The surface this binder covers on the HAD family acid phosphatase from Sciscionella is mostly loops, together with a stretch of helix and part of a strand. The binder is a 74-residue minibinder with three helices. All structures and outcomes here are computed, and none has been tested by experiment.

Target: MHPRLPRGWAKSTALALSLAVSGTLLAGTTATAAPDPAPASARTAGAVPPWLPDYRTWIGDVTKATAPATGYLGSVPIEPGEKPAIVLDIDNTSLETQYHFRLPDIPAIEPVQRLVEAAKHRGFGVFFITGRPEPLREATRNNLRAVGYPVDGLVLHPLLSTESLQAFKQHAREGLENRGYTIVANIGNSAGDLAGGHAEHTVKLPDYHGWLA

Starting binder: MSRKELKKKFKKESKKEFKTYFKNLGTKEELEFFEKFFDDSIDDVLDEYFEKFDSDNESYFLLFFWIMFKSNLR

Structure prediction before any mutation:
């Protein structure tokens, strides 16, 4: 039997590598997918690959994707006794990892900060669920707090997990629900961040056909 | 600790942590991808880390390595 990837984030990562190296395999499956990605050598010629937009365009796209959710979070009815929460991915959802990598602190994505502020203002729990592996916990927590995110919980991918990234994130959301939280919004840039339910609404941020992981 | 000693320490510890991770998640192919990337790139990643950040914080190095690794897996 051919060994298969566990249903963990490594399988998703391997798929992303295949897309980046070949460029056309998945992105070229339909005419609606997007332009063919540039060759690997063209991608290394500049700071941002040609198939990713510049920073200003990306932030505009994130602003468009988050504006309805920010309004929703500011006004969504909460029943007495409910423990409302939001769940966010980190890289390229909460932090500008692709566009402004730096240490000790990757900058927050400003439109997402506004979304989180709307939830925080109403006392919602703010939880981060990430494919970053567990050894990155302290750097990750410190970065999120330093750029102004409330961090009511931070769930990283365990080193010993055999779950797919999608299943891990779904299980983590279910765990919050088992603790009595109502997840009113789940925010992420990848489809795998959002699949599998356990949230009342999903907020899909741009990932440009998977090129922005 | 000197920069040379920190590079040796960070190289050893990052290999241990991430190799364990990919062994648990992966097929033989995924582990081979990680090991090849590590062998090909770790010295350059360490040199860039210390040139840009010059920090003895292991968690910052692990984050930097992780992001560099993921960027090469897209």
């Amino acid at each position: 039997m051919h060994p298969r990837l566990p249903r963990g984030w490594a399988k998703s990562t391997a798929l992303a590598l295949s897309l980046a190296v070949s460029g056309t395999l998945l992105a070229g499956t339909t005419a609606t997918a997007a332009p063919d990605p540039a060759p690997a050598s063209a991608r290394t010629a500049g700071a941002v690959p040609p198939w990713l937009p510049d920073y200003r365009t990306w932030i505009g796209d994130v602003t468009k994707a988050t504006a309805p959710a920010t309004g929703y979070l500011g006004s969504v009815p909460i029943e007495p006794g409910e423990k409302p929460a939001i769940v966010l991915d980190i890289d390229n959802t909460s932090l500008e990892t692709q566009y402004h990598f730096r240490l000790p602190d990757i900058p927050a994505i400003e439109p997402v900060q506004r979304l989180v502020e709307a939830a925080k203002h109403r006392g919602f729990g703010v939880f981060f669920i990430t494919g970053r592996p567990e050894p990155l916990r302290e750097a990750t927590r410190n970065n999120l707090r330093a750029v102004g995110y409330p961090v009511d919980g931070l769930v990283l991918h365990p080193l010993l997990s055999t779950e797919s990234l999608q299943a891990f994130k779904q299980h983590a959301r279910e765990g919050l629900e088992n603790r009595g939280y109502t997840i009113v919004a789940n925010i992420g840039n990848s489809a795998g961040d959002l699949a599998g339910g356990h949230a009342e609404h999903t907020v899909k941020l741009p990932d440009y056909h998977g090129w922005l992981a | 600790m000197s920069r040379k000693e920190l590079k040796k320490k960070f190289k050893k510890e990052s290999k241990k942590e991430f190799k364990t991770y990919f062994k648990n998640l992966g097929t033989k192919e995924e582990l081979e991808f990680f090991e090849k990337f590590f062998d090909d790139s770790i010295d350059d990643v360490l040199d860039e880390y210390f040139e840009k950040f010059d920090s003895d914080n292991e968690s910052y190095f692990l984050l930097f390595f992780w992001i560099m690794f993921k960027s090469n897996l897209r």

Each trial swaps binder residues in the reference, the best design so far.

Tell me if L25I+L63I compromises binding.

Prediction: Yes, severely. In the reference, binder L25 on helix 1 only grazes the target near H157, while L63 on helix 3 rests against target L136. The variant finds no reliable pose. Isoleucine branches close to the backbone and may fit these helices poorly, but either swap could be responsible.

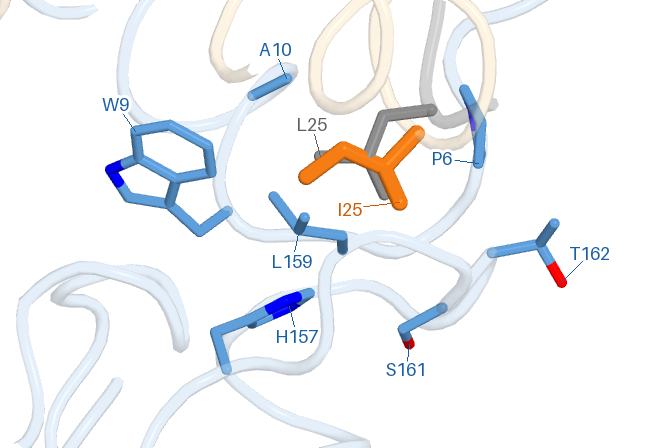
L25I near target H157, S161 and T162, with the old side chain gray, the new one orange and target residues blue. Each close-up shows one of several predicted models, with close polar atoms joined by dashes; some don't hold up in repeat predictions, and the text doesn't count them.

Suppose Y60F+K70R were introduced. What would happen to binding?

Prediction: It would probably weaken sharply. Both positions are on helix 3, where Y60 lies against target L103, P104 and A139, and K70 has no lasting contact. Removing a hydroxyl and exchanging one positive side chain for another look mild, yet together they leave no dependable pose.

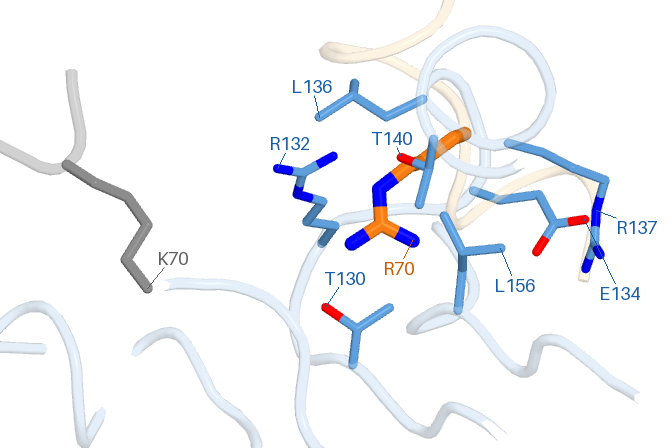
K70R near target R132, E134 and R137.

Does N24H+N72A compromise recognition of the target?

Prediction: Yes, badly, and the complex becomes uncertain. N24 on helix 1 hydrogen-bonds to the backbone of target L159 and touches L160, whereas N72 on helix 3 holds nothing steadily. A histidine ring may be unable to reproduce that bond, though the swaps are not separated.

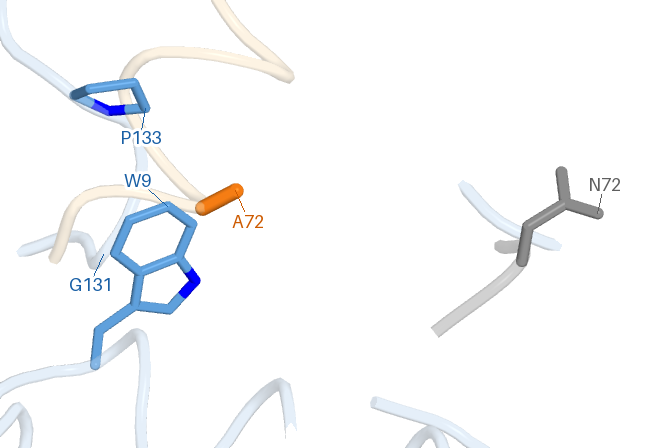
N72A near target W9, G131 and P133.

How does Y21F+F53L compare with the reference in affinity?

Prediction: It falls far short, with no convincing pose. Y21 on helix 1 sits against target P133, H157, P158 and L159, hydrogen-bonding to H157. F53 on helix 2 covers target F101 and L103. Phenylalanine lacks the hydroxyl for that bond and leucine offers less surface, so both losses may matter.

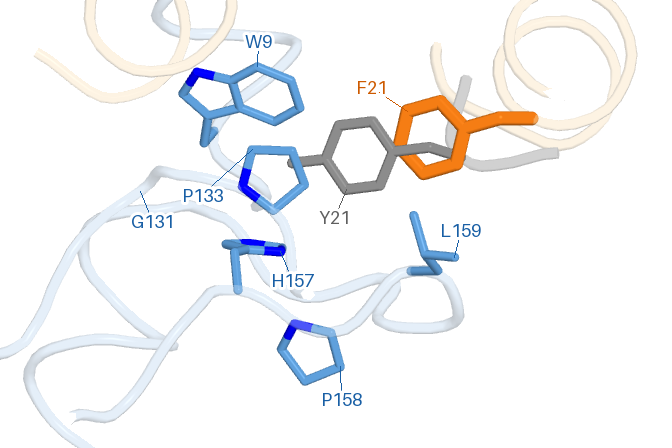
Y21F near target P133, H157, P158 and L159.

True or false: F64I+R74I would cost the binder some binding.

Prediction: True, a great deal is lost. F64 on helix 3 meets target F101, and the terminal R74 hydrogen-bonds to the backbone of target W211. Isoleucine supplies neither an aromatic ring nor a side-chain donor, which may explain why no trustworthy pose emerges.

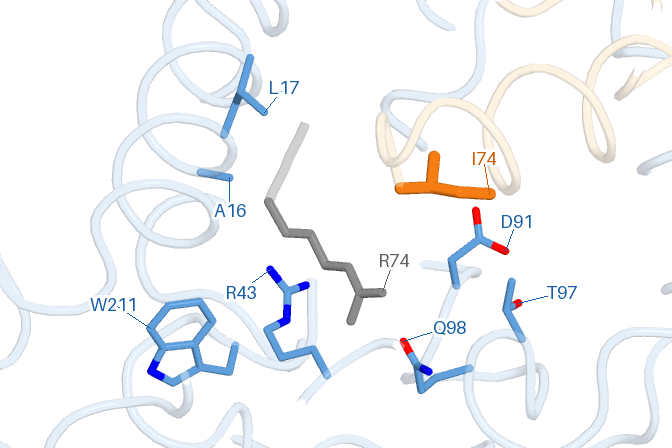
R74I near target T97, Q98 and W211.

In the computational model, does F18E+L63M tighten or loosen the complex?

Prediction: It loosens it, leaving the pose in doubt. F18 on helix 1 contacts target P133 and L136, and binder L63 shares L136. A charged glutamate plausibly suits this greasy patch poorly, although the flexible methionine may also contribute.

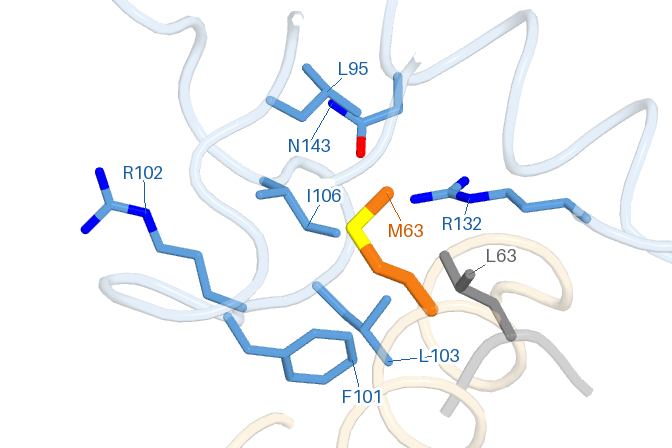
L63M near target F101, L103 and R132.

Tell me if E17I+D44E compromises binding.

Prediction: It doesn't; it strengthens it, and this becomes the reference. On helix 1, E17 touches target P135, while I17 reaches both P135 and L159, nonpolar partners that suit it. Position 44 on helix 2 makes no steady contact either way. As the pose shifts, binder M68 gains target L17 and binder Y21 loses target P158. I17 is the likelier contributor, but is not tested alone.

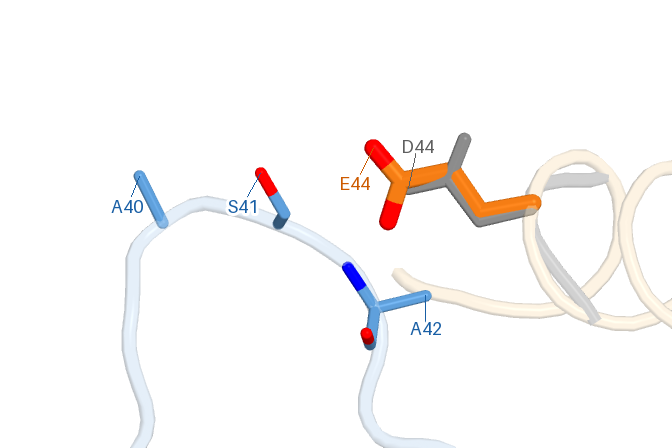
D44E near target A40, S41 and A42.

Suppose N72F were introduced. What would happen to binding?

Prediction: It would probably weaken greatly. Binder N72 just brushes target L17. The larger phenylalanine finds no regular partner, and the binder adopts a different pose. So small a lost contact hardly explains the drop.

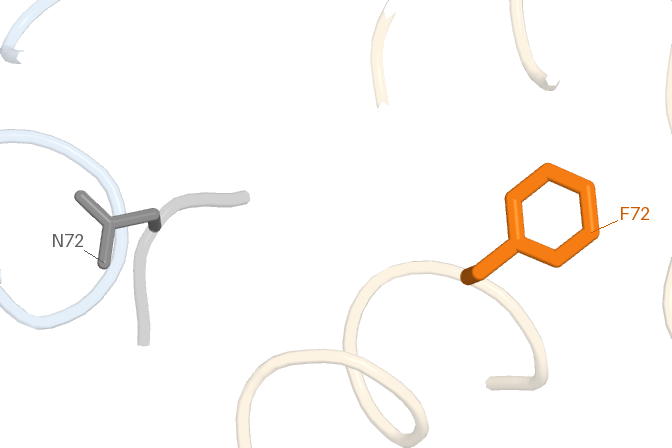
N72F, with no target residue close enough to be drawn.

Does S71R+N72F compromise recognition of the target?

Prediction: No, recognition improves greatly, and both swaps carry forward. S71 on helix 3 has no stable contact, but R71 hydrogen-bonds to the backbone of target T97 and Q98 and leans on Q98. In the shifted pose, F72 meets target T13 and L17, while binder M68 leaves L17. Only S71R separates this trial from the previous one, so it makes the difference when F72 is present. Arginine's reach and hydrogen-bond donors probably anchor the helix to this loop.

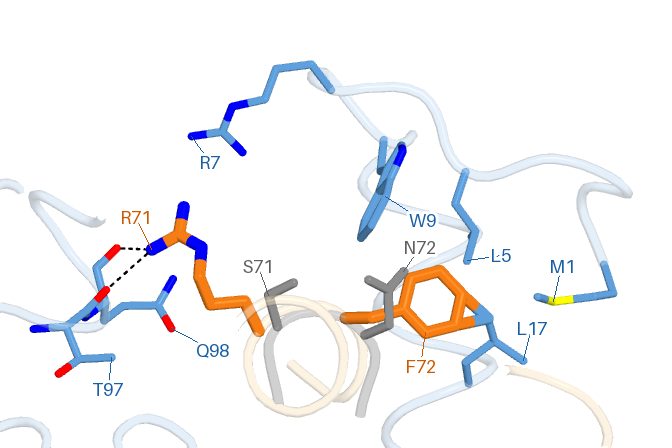
S71R+N72F near target L17, T97 and Q98.

How does L25Q compare with the reference in affinity?

Prediction: It falls well short. Binder L25 now rests on target H157, and with glutamine there the complex has no reliable arrangement. In this setting, the polar side chain apparently fails to make up for leucine's packing.

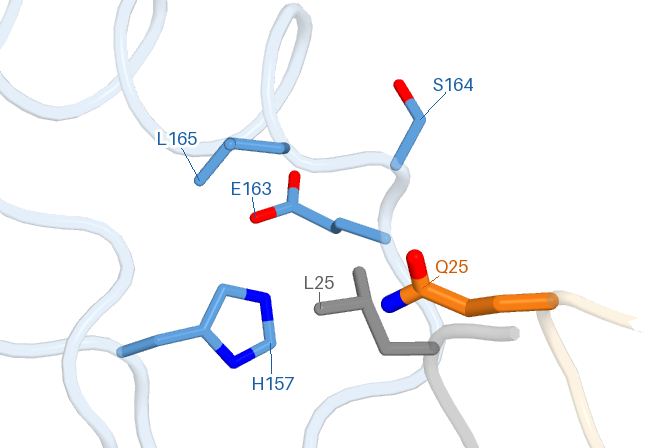
L25Q near target H157, E163 and L165.

True or false: L73R would cost the binder some binding.

Prediction: False; it gains binding and becomes the reference. L73 on helix 3 touches target V21, whereas R73 has no lasting contact. The pose shifts, however: binder W66 hydrogen-bonds to target D91, I67 meets target I106, and K70 bonds to the backbone of target A213. The benefit seems indirect, arising from how the helix settles.

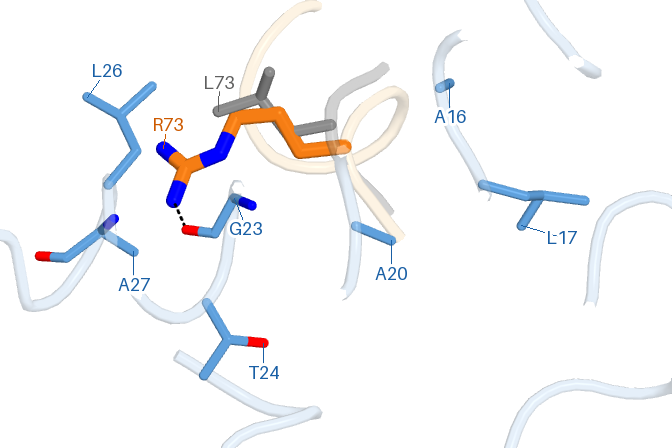
L73R near target L17, A20 and T24.

In the computational model, does F22L+S55P tighten or loosen the complex?

Prediction: It loosens it considerably. Neither F22 on helix 1 nor S55 in a loop holds the target steadily. L22 picks up target L136 and P55 gains nothing, but the binder sits in a different pose. A smaller side chain or a stiffer loop may disturb the binder's own shape; the contacts leave the cause open.

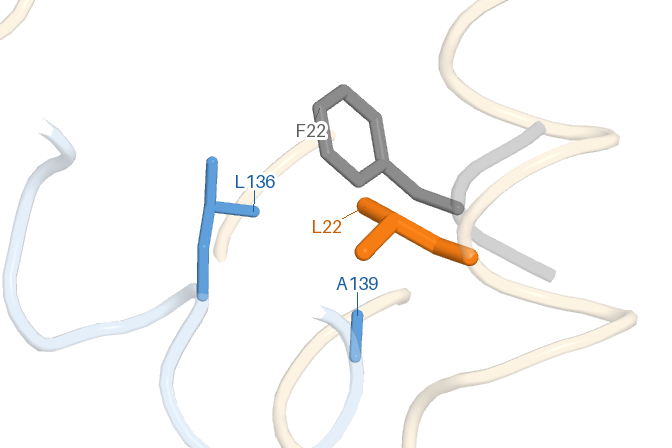
F22L near target L136 and A139.

Tell me if T20I+F37Y compromises binding.

Prediction: No, binding is about the same, and the reference stays. Threonine and isoleucine at position 20 on helix 1 both touch target L159, and position 37 on helix 2 stays out of steady contact. With a shift in pose, binder R71 gains target A45 and W66 loses its bond to target D91. The extra hydrophobicity at 20 brings no evident gain in this pairing.

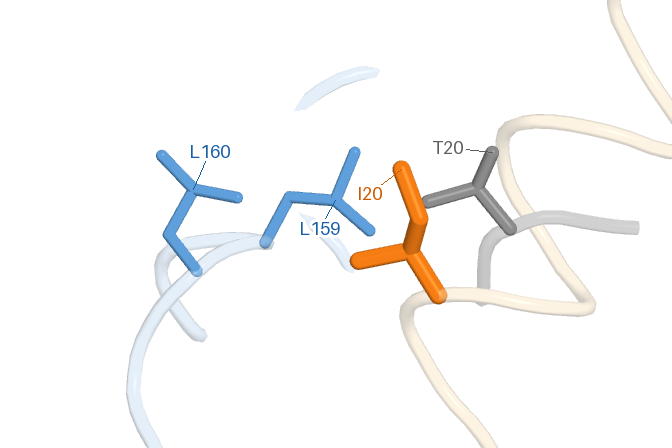
T20I near target L159 and L160.

Suppose L25Q+M68R were introduced. What would happen to binding?

Prediction: It would likely improve, and both swaps are kept. Binder L25 contacts target H157 and L165; Q25 keeps H157 and hydrogen-bonds to the backbone of target S161 and E163. On helix 3, M68 touches target F101, but R68 has no steady partner. The pose shifts, bringing binder N24 against target L160, while binder Y21 loses a bond to target G131, W66 its bond to D91, and I67 its contact with I106. Since L25Q alone fares badly earlier, its amide probably pays off only in a suitable pose, which R68, R73 or both may provide.

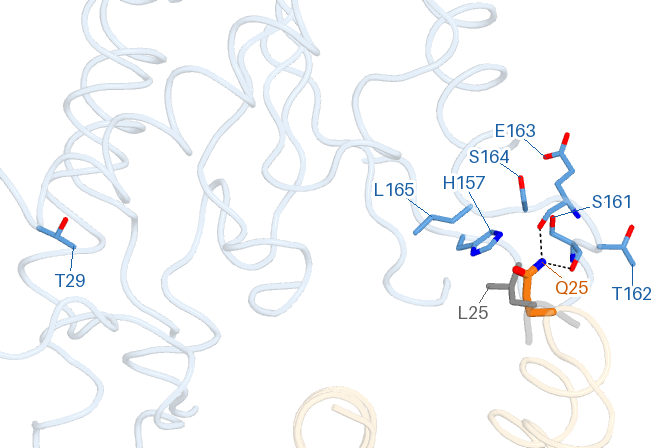
L25Q near target H157, S161, E163 and L165.

Does Y49F compromise recognition of the target?

Prediction: Yes, severely. Y49 on helix 2 lies against target L103, but F49 scarcely reaches it and the binder takes another pose. Only a hydroxyl is removed, and it has no evident bond to the target, so it may instead help position the ring or support the fold.

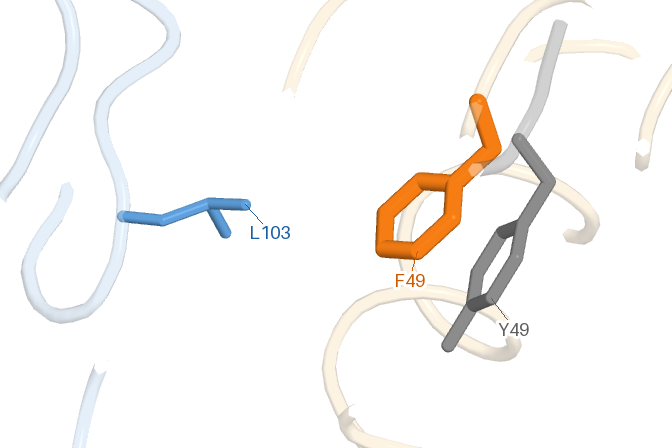
Y49F beside target L103.

The best design overall carries E17I+L25Q+D44E+M68R+S71R+N72F+L73R. It is predicted to bind far better than the starting binder, with a confidently modelled interface.

Final binder: MSRKELKKKFKKESKKIFKTYFKNQGTKEELEFFEKFFDDSIDEVLDEYFEKFDSDNESYFLLFFWIRFKRFRR

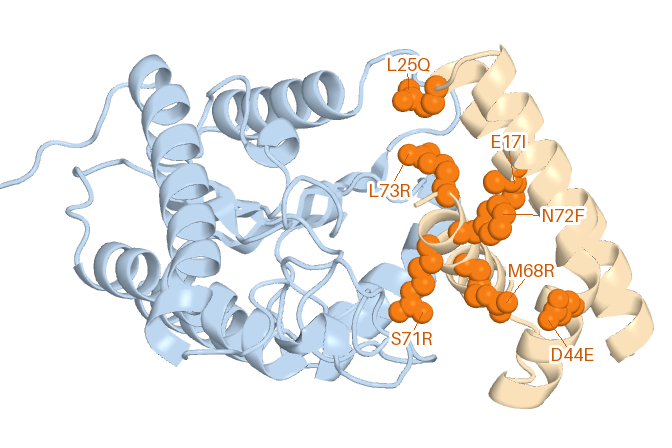
The final complex, with the target pale blue, the binder pale orange and the changed side chains as orange spheres.

What does this target want from a binder?

The predictions favor a nonpolar center. Binder I17, F18, L62, L63 and W66 cover the patch around target P133, P135 and L136. The aromatic rings of binder Y49, F53, Y60 and F64, along with I67, cover target F101, L103 and P104.

Around that center, they favor polar side chains that can reach a partner, often the backbone. Binder Y21 bonds to target H157, while N24 and Q25 hold the loop from L159 to E163. Binder N57, S59 and Y60 bond to the target helix spanning P135 to N142. At the binder's tail, R71 grips target T97 and Q98, and R74 also bonds to Q98.

The predictions argue against removing the hydroxyl of Y49, or introducing F72 or Q25 without their accompanying swaps. Trimming interface aromatics, charging position 18 and replacing L63 also look risky, though that evidence comes only from paired swaps. Even conservative changes can upset the modelled pose, so each needs judging in the design that will carry it.